User: The target is tubulin-specific chaperone A from Trichonephila.

Target sequence: MASKAKILKSIQHFDNVGKEIERFEERIRDAIAEPDCSAAPIYVFKSKVENYEKKLEAAFSELNIDVCDEKLEKYLDMQDLLLNCSVSLEKVTHTFKKETGKENLENKNLVAKKNA

Starting nanobody, numbered sequentially along the chain: QVQLQESGGGLVQAGGSLRLSCTYSGQTYSIKLMGWFRQAPGKERETVATILKSGIILQYADAVKGRFTISRDNAKDTVYLEMNSLKPEDTAVYYCASLNVKGGQRTPENWGQGTQVTVSS

A model of the two together, with the target as the first chain:
Amino acid sequence: MASKAKILKSIQHFDNVGKEIERFEERIRDAIAEPDCSAAPIYVFKSKVENYEKKLEAAFSELNIDVCDEKLEKYLDMQDLLLNCSVSLEKVTHTFKKETGKENLENKNLVAKKNA
Amino acid sequence: QVQLQESGGGLVQAGGSLRLSCTYSGQTYSIKLMGWFRQAPGKERETVATILKSGIILQYADAVKGRFTISRDNAKDTVYLEMNSLKPEDTAVYYCASLNVKGGQRTPENWGQGTQVTVSS
Repeated sequence: MASKAKILKSIQHFDNVGKEIERFEERIRDAIAEPDCSAAPIYVFKSKVENYEKKLEAAFSELNIDVCDEKLEKYLDMQDLLLNCSVSLEKVTHTFKKETGKENLENKNLVAKKNA
Repeated sequence: QVQLQESGGGLVQAGGSLRLSCTYSGQTYSIKLMGWFRQAPGKERETVATILKSGIILQYADAVKGRFTISRDNAKDTVYLEMNSLKPEDTAVYYCASLNVKGGQRTPENWGQGTQVTVSS
């Protein structure tokens, strides 16, 4: 049986991860709204989404198995929030690739290398 | 709509093993978590085990810890209950259910028809 102190710390850590994810989503919304959004910040945000997915899963897994359903609901809400972040970032990535044409050139180069 | 079908029940001697299967179909994208429940004659239906889509196990009833294992195969849209070291008190109709969480509470939304498990001494 986990100690009361360990249980409380795991709950606080989970709650803090939720707050981090909420702040991160706000930063993504703000960054995408900027008129001069570039590809480099977008790739950083995509990597952070993946890291937060792992962090959320780990934090939830550390909770006691009898965790109240409010934490379960929060976990599911944060998963949905991160999914929405991924969708938003993919939309911007697609728009950026169309404007620069870089995706088409990179695909041709990759195909040529594989055939060589 | 989500439809659930249990299988694998039957009569088994005490100490024996059974594996229950629950196949789900329909609008399965709406399923957030699955569970096994059981109802013995004259008793209320009780939770046996619950599992998230990710495979995280949320709950085992105290009476089954160490003897039962819940698992899922998302490629086959199937949830399993591996039951070992069965006791006569495990005799019940076993139900598969899909659940959602609303207002901080787990709410079963869809139920299977149930499968009888009978453990004789």

Every structure and binding effect discussed here is computed, not measured.

What happens when the binder takes Asn100 to Arg and Gly104 to Lys, both in CDR3?

Reply: The predicted effect is neutral, so the starting design remains the template, the best design so far on which each variant is built. Binder position 100 has no lasting contact with the target as either Asn or Arg. Gly104 hydrogen bonds through its backbone to target Glu73, whereas Lys104 rests against target Glu70. One contact may simply offset the other.

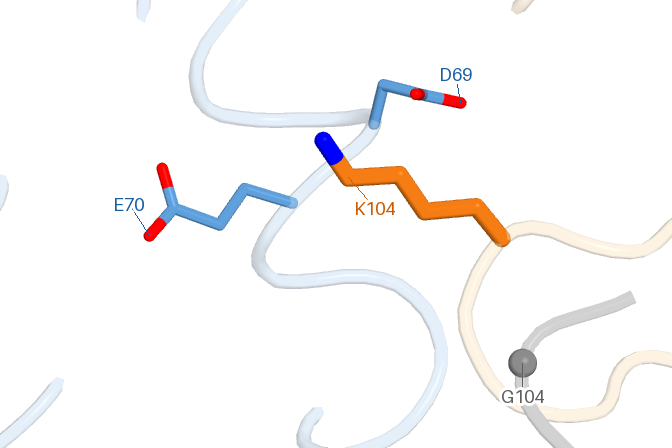
Gly104 to Lys near target Asp69 and Glu70, with the old binder overlaid on the new pose, the old residue in gray, the new in orange and target residues in blue. These views use one predicted model apiece and draw its polar contacts as dashes; the text follows the consensus of the predictions, so the two can differ.

User: What about Gly104 to Arg on its own?

Reply: By the model, this variant is about as likely to bind as the template, which stays as it is. The backbone hydrogen bond to target Glu73 gives way to a salt bridge with target Glu70. Arginine suits this acidic stretch, but exposed salt bridges compete with water, and this one seems only to repay what is lost.

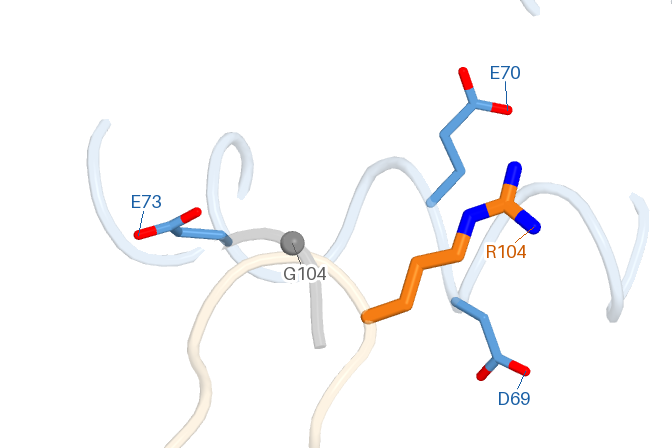
Gly104 to Arg beside target Asp69, Glu70 and Glu73.

User: How does the binder fare with Leu52 to Phe in CDR2 and Gly103 to Leu in CDR3?

Reply: The predicted effect is strongly negative, and neither mutation is kept. In the template, Leu52 nestles against target Phe60 and Tyr75, while Gly103 only grazes target Glu73. The variant cannot be placed reliably on the target. A rigid ring might crowd the aromatic patch, or losing glycine might restrict the loop, but the pair leaves the cause open.

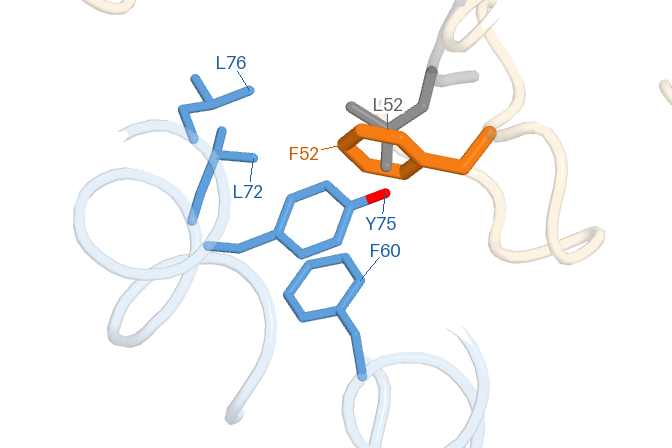
Leu52 to Phe among target Phe60, Leu72, Tyr75 and Leu76.

User: And Leu58 to Glu, in CDR2?

Reply: That makes the nanobody less likely to bind, by the model, so Leu58 stays. The leucine lies against target Phe60 and Leu72, and with glutamate the binding arrangement becomes uncertain. A likely reason is that these hydrophobic neighbors offer a carboxylate nothing in exchange for the water it must shed.

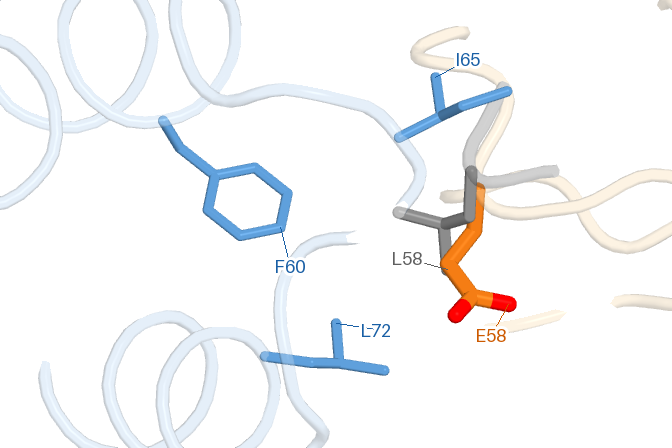
Leu58 to Glu with target Phe60, Ile65 and Leu72.

User: What does Lys32 to Trp do in CDR1?

Reply: Its predicted effect is strongly positive, and this variant becomes the template. Lys32 touches target Leu76 and forms a salt bridge with target Asp80. Trp32 spreads across Leu76, Gln79 and Leu83 on the target helix and hydrogen bonds to Asp80. Elsewhere, binder Tyr29 now meets target Leu83, and binder Ser54 settles against target Glu57. The indole probably suits this spot because it covers successive helical turns while still offering the aspartate a polar partner.

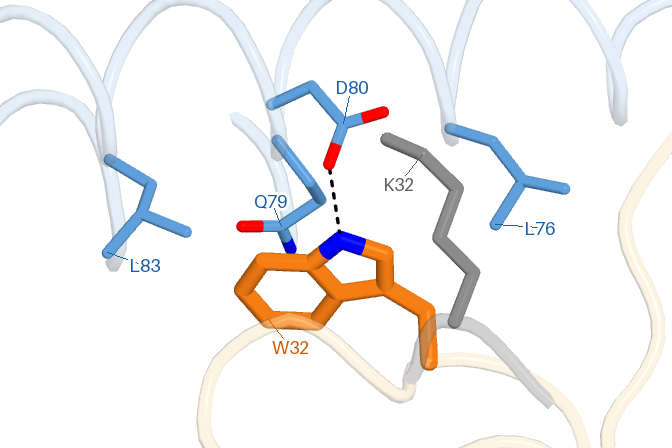
Lys32 to Trp by target Leu76, Gln79, Asp80 and Leu83, with the old binder overlaid on the new pose.

User: What follows from Arg106 to Phe in CDR3?

Reply: The model finds this variant much less likely to bind, and it is set aside. Arg106 forms a salt bridge with target Asp69, which phenylalanine cannot do. No dependable pose emerges for the variant, so the lost charge pairing is a plausible explanation only.

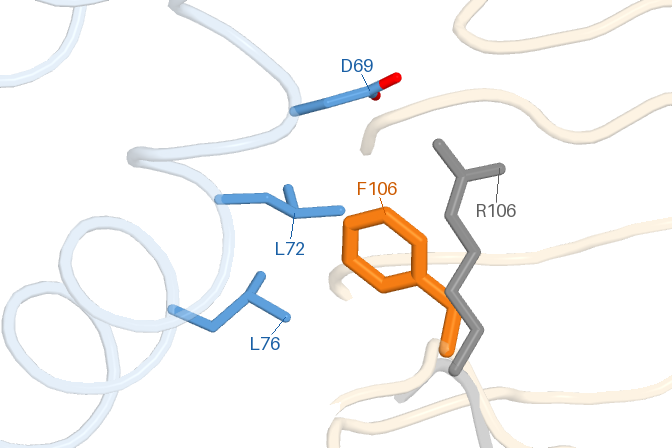
Arg106 to Phe near target Asp69, Leu72 and Leu76, with the variant overlaid on the template's pose.

User: How about Arg106 to Ser?

Reply: Here too the predicted effect is strongly negative, and the template keeps Arg106. Serine is short and uncharged, a poor substitute in the salt bridge to target Asp69, and the binder's placement is again unresolved. Since a large aromatic and a small polar residue both do badly, arginine's charge and reach appear to be what matter.

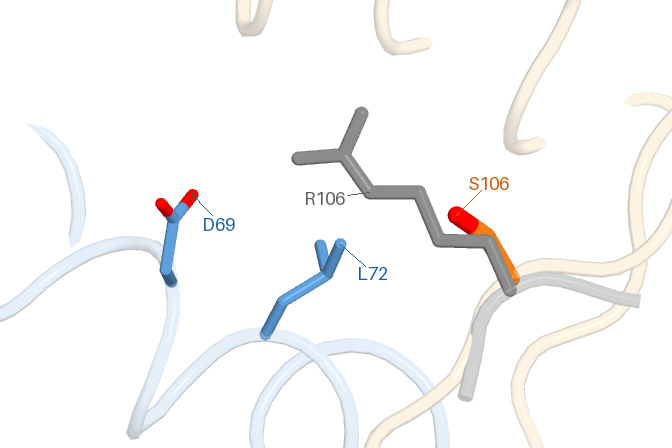
Arg106 to Ser beside target Asp69 and Leu72.

User: What is the result of Val101 to Tyr, also in CDR3?

Reply: Binding becomes far less likely, by the model, so the mutation is dropped. Val101 sits against target Leu72, Glu73 and Leu76, while the tyrosine variant has no trustworthy pose. The phenol ring may be too large for the space between the loop and the helix.

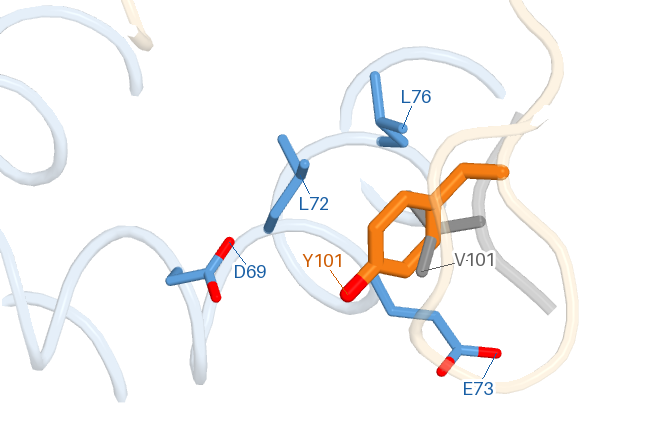
Val101 to Tyr among target Asp69, Leu72, Glu73 and Leu76.

User: And Leu33 to Asp, in CDR1?

Reply: This has a large negative predicted effect, leaving the template unchanged. Leu33 only brushes target Leu72, yet with aspartate the model cannot settle on a complex. So slight a contact does not explain the result. Perhaps the leucine supports the binder's own loops, or a negative charge is unwelcome near this hydrophobic and acidic surface.

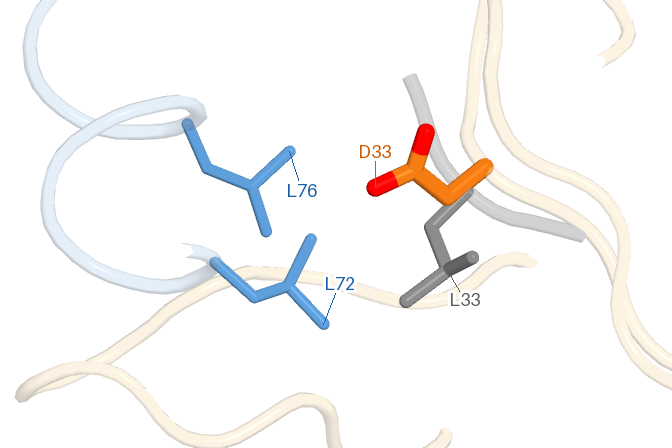
Leu33 to Asp near target Leu72 and Leu76, with the variant overlaid on the template's pose.

User: How does Trp32 to Thr compare with the template?

Reply: It is less likely to bind, by the model, and Trp32 is retained. Threonine contacts target Tyr75 and Leu76, but gives up tryptophan's contacts with target Gln79 and Leu83 and its hydrogen bond to Asp80. The small side chain seems unable to span the same length of helix.

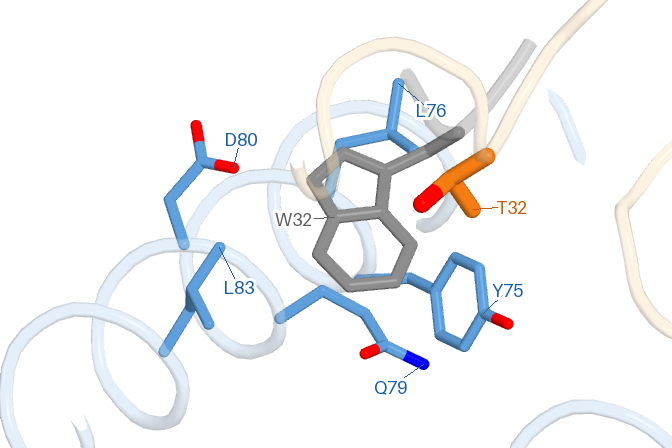
Trp32 to Thr with target Tyr75, Leu76, Gln79, Asp80 and Leu83.

User: What about Ser30 to Tyr in CDR1 together with Asn100 to Ile in CDR3?

Reply: The predicted effect is positive, and both mutations enter the template. Ser30 hardly reaches target Asp80 and Leu83, whereas Tyr30 lies against both and against target Asn84, to which it also hydrogen bonds. Binder Tyr29 loses its packing with Leu83. Binder Asn100 skims target Leu76, and Ile100 makes no persistent contact. The contacts point to tyrosine, with its broad ring and polar tip, but neither mutation appears alone, so the gain belongs to the pair.

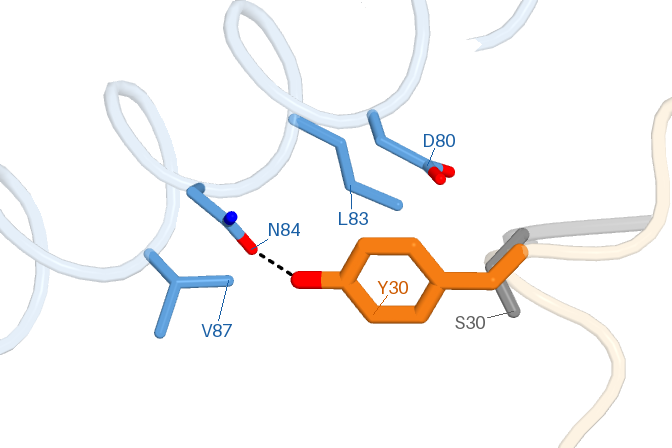
Ser30 to Tyr beside target Asp80, Leu83, Asn84 and Val87.

User: What happens with Trp32 to His and Leu33 to Val, neighbors in CDR1?

Reply: Together they make binding much less likely, by the model, and neither is carried forward. His32 retains the contact with target Leu76 and the hydrogen bond to Asp80, but no longer packs against target Gln79, Asp80 or Leu83. Val33 meets Leu76, where Leu33 only grazed target Leu72. Binder Tyr29 regains Leu83, while binder Ser54 loses its packing with target Glu57. This suggests that the hydrogen bond cannot replace tryptophan's surface, although the valine may share the blame.

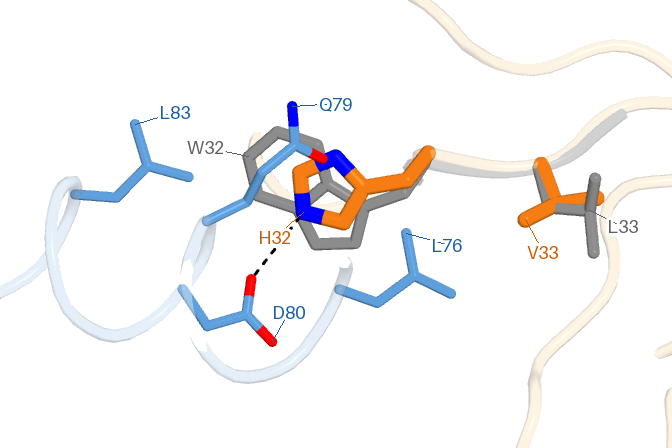
Trp32 to His and Leu33 to Val by target Leu76, Gln79, Asp80 and Leu83, with the old binder overlaid on the new pose.

User: What does the binder's Val101 to His do?

Reply: The predicted effect is strongly negative, so Val101 stays. Histidine keeps valine's contacts with target Leu72, Glu73 and Leu76 and adds Asp69, so the contacts alone do not account for the drop. A larger, more polar ring may be a poor match for the target's leucines even when it touches them.

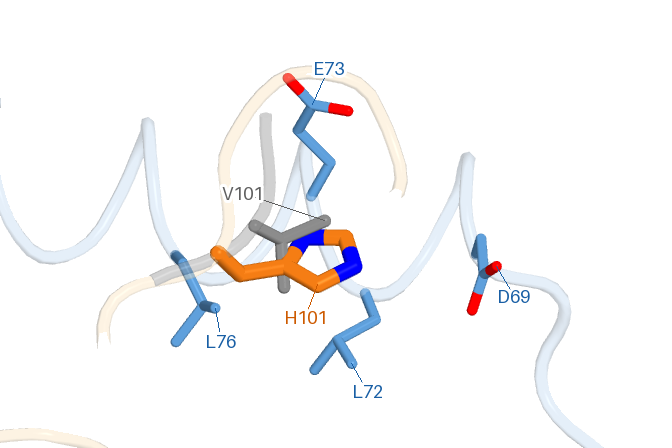
Val101 to His among target Asp69, Leu72, Glu73 and Leu76.

User: And Trp32 to Leu in the binder?

Reply: By the model, that variant is far less likely to bind, and the template holds. Leucine still meets target Leu76 and Gln79, but loses Leu83 and both the packing and the hydrogen bond at Asp80. Binder Tyr30 also loses its packing with target Asp80. Hydrophobicity alone appears insufficient here without the indole's breadth and hydrogen bond donor.

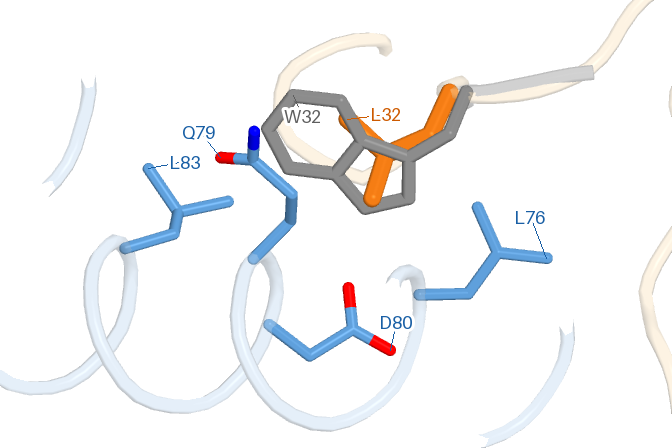
Trp32 to Leu with target Leu76, Gln79, Asp80 and Leu83.

User: How do Leu58 to Arg in CDR2 and Gly104 to Phe in CDR3 turn out?

Reply: Their joint predicted effect is strongly negative, and both are discarded. In the template, Leu58 leans on target Leu72 and the Gly104 backbone hydrogen bonds to target Glu73. The variant's pose is too uncertain to describe. A charge at binder position 58 could be the problem, as with glutamate, especially as position 104 tolerates lysine and arginine. The phenylalanine cannot be ruled out, however.

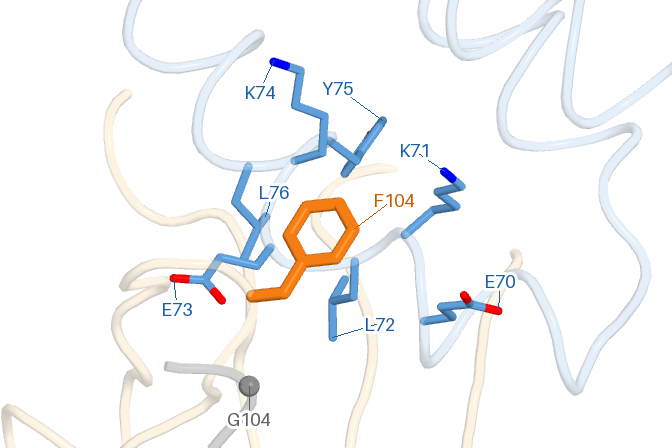
Gly104 to Phe along target residues Glu70 through Leu76, with the variant overlaid on the template's pose.

User: What about the binder's Val101 to Ile?

Reply: The predicted effect is negative, so valine remains. Isoleucine touches the same target residues, Leu72, Glu73 and Leu76, but the backbone of binder Gly103 loses a hydrogen bond it makes to Glu73 in the template. The extra carbon may nudge the loop out of position, which would imply a snug fit.

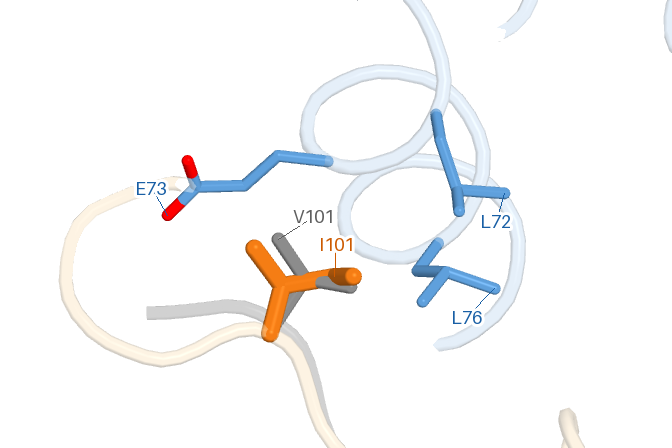
Val101 to Ile beside target Leu72, Glu73 and Leu76.

User: What comes of Tyr29 to Arg in CDR1?

Reply: The nanobody is more likely to bind, by the model, and this variant is the new template. Tyr29 makes only glancing contact with target Leu83. Arg29 lies against that leucine and forms a salt bridge with target Glu90. Arginine probably fits because its hydrocarbon stem can cover the leucine while its charged tip reaches the acid farther along the helix.

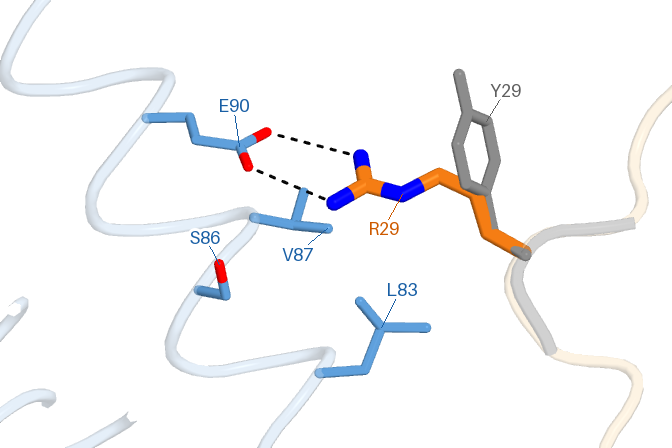
Tyr29 to Arg near target Leu83, Ser86, Val87 and Glu90.

User: And Val101 to Asn in CDR3?

Reply: The predicted effect is large and negative, and the mutation is not kept. Asparagine touches target Leu72 and Leu76 but loses Glu73, and binder Gly103 loses its backbone hydrogen bond to that glutamate. In CDR2, Leu52 parts from target Phe60 and Ile56 from target Ser61. Asparagine is close to valine in size, so polarity or shape is the likelier problem, perhaps shifting the whole binder.

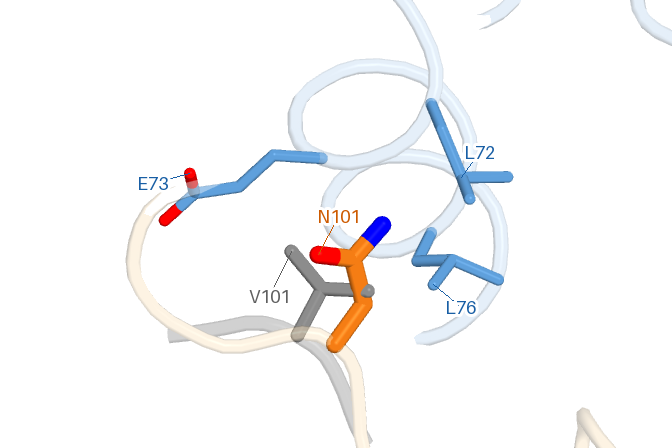
Val101 to Asn with target Leu72, Glu73 and Leu76.

User: Which design is best overall?

Reply: It is the current template, carrying Tyr29 to Arg, Ser30 to Tyr, Lys32 to Trp and Asn100 to Ile. By the model, it is far more likely to bind than the starting nanobody, and its interface is predicted with confidence.

Final sequence: QVQLQESGGGLVQAGGSLRLSCTYSGQTRYIWLMGWFRQAPGKERETVATILKSGIILQYADAVKGRFTISRDNAKDTVYLEMNSLKPEDTAVYYCASLIVKGGQRTPENWGQGTQVTVSS

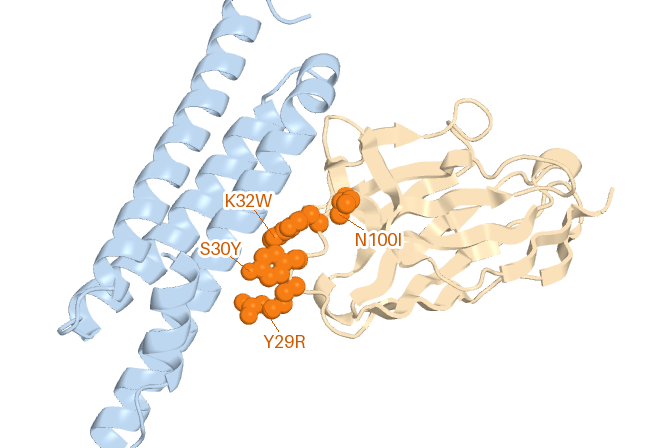
The whole final complex, with the target in pale blue, the binder in pale orange and the side chains that differ from the start as orange spheres.

User: What does this target want from a binder?

Reply: The predictions favor covering the hydrophobic residues on its helices while pairing with the polar and acidic ones alongside. In CDR1, that means a broad aromatic with a hydrogen bond donor, Trp32, across target Leu76, Gln79, Asp80 and Leu83. A long, positive Arg29 reaches target Glu90, and Tyr30, favored together with Ile100, adds a ring that hydrogen bonds to target Asn84.

In CDR2, the favored design keeps aliphatic Leu52, Ile56 and Leu58 over the patch around target Phe60, Leu72 and Tyr75, with a small polar Ser54 at target Glu57. In CDR3, the predictions favor a compact, nonpolar Val101 between target Leu72 and Leu76, and a positive Arg106 facing target Asp69. The backbones of binder Gly103 and Gly104 engage target Glu73, though position 104 also accepts a long basic residue.

On the binder, the predictions argue against shrinking Trp32, making Val101 larger or polar, removing the charge of Arg106, or placing an acid at position 33 or 58.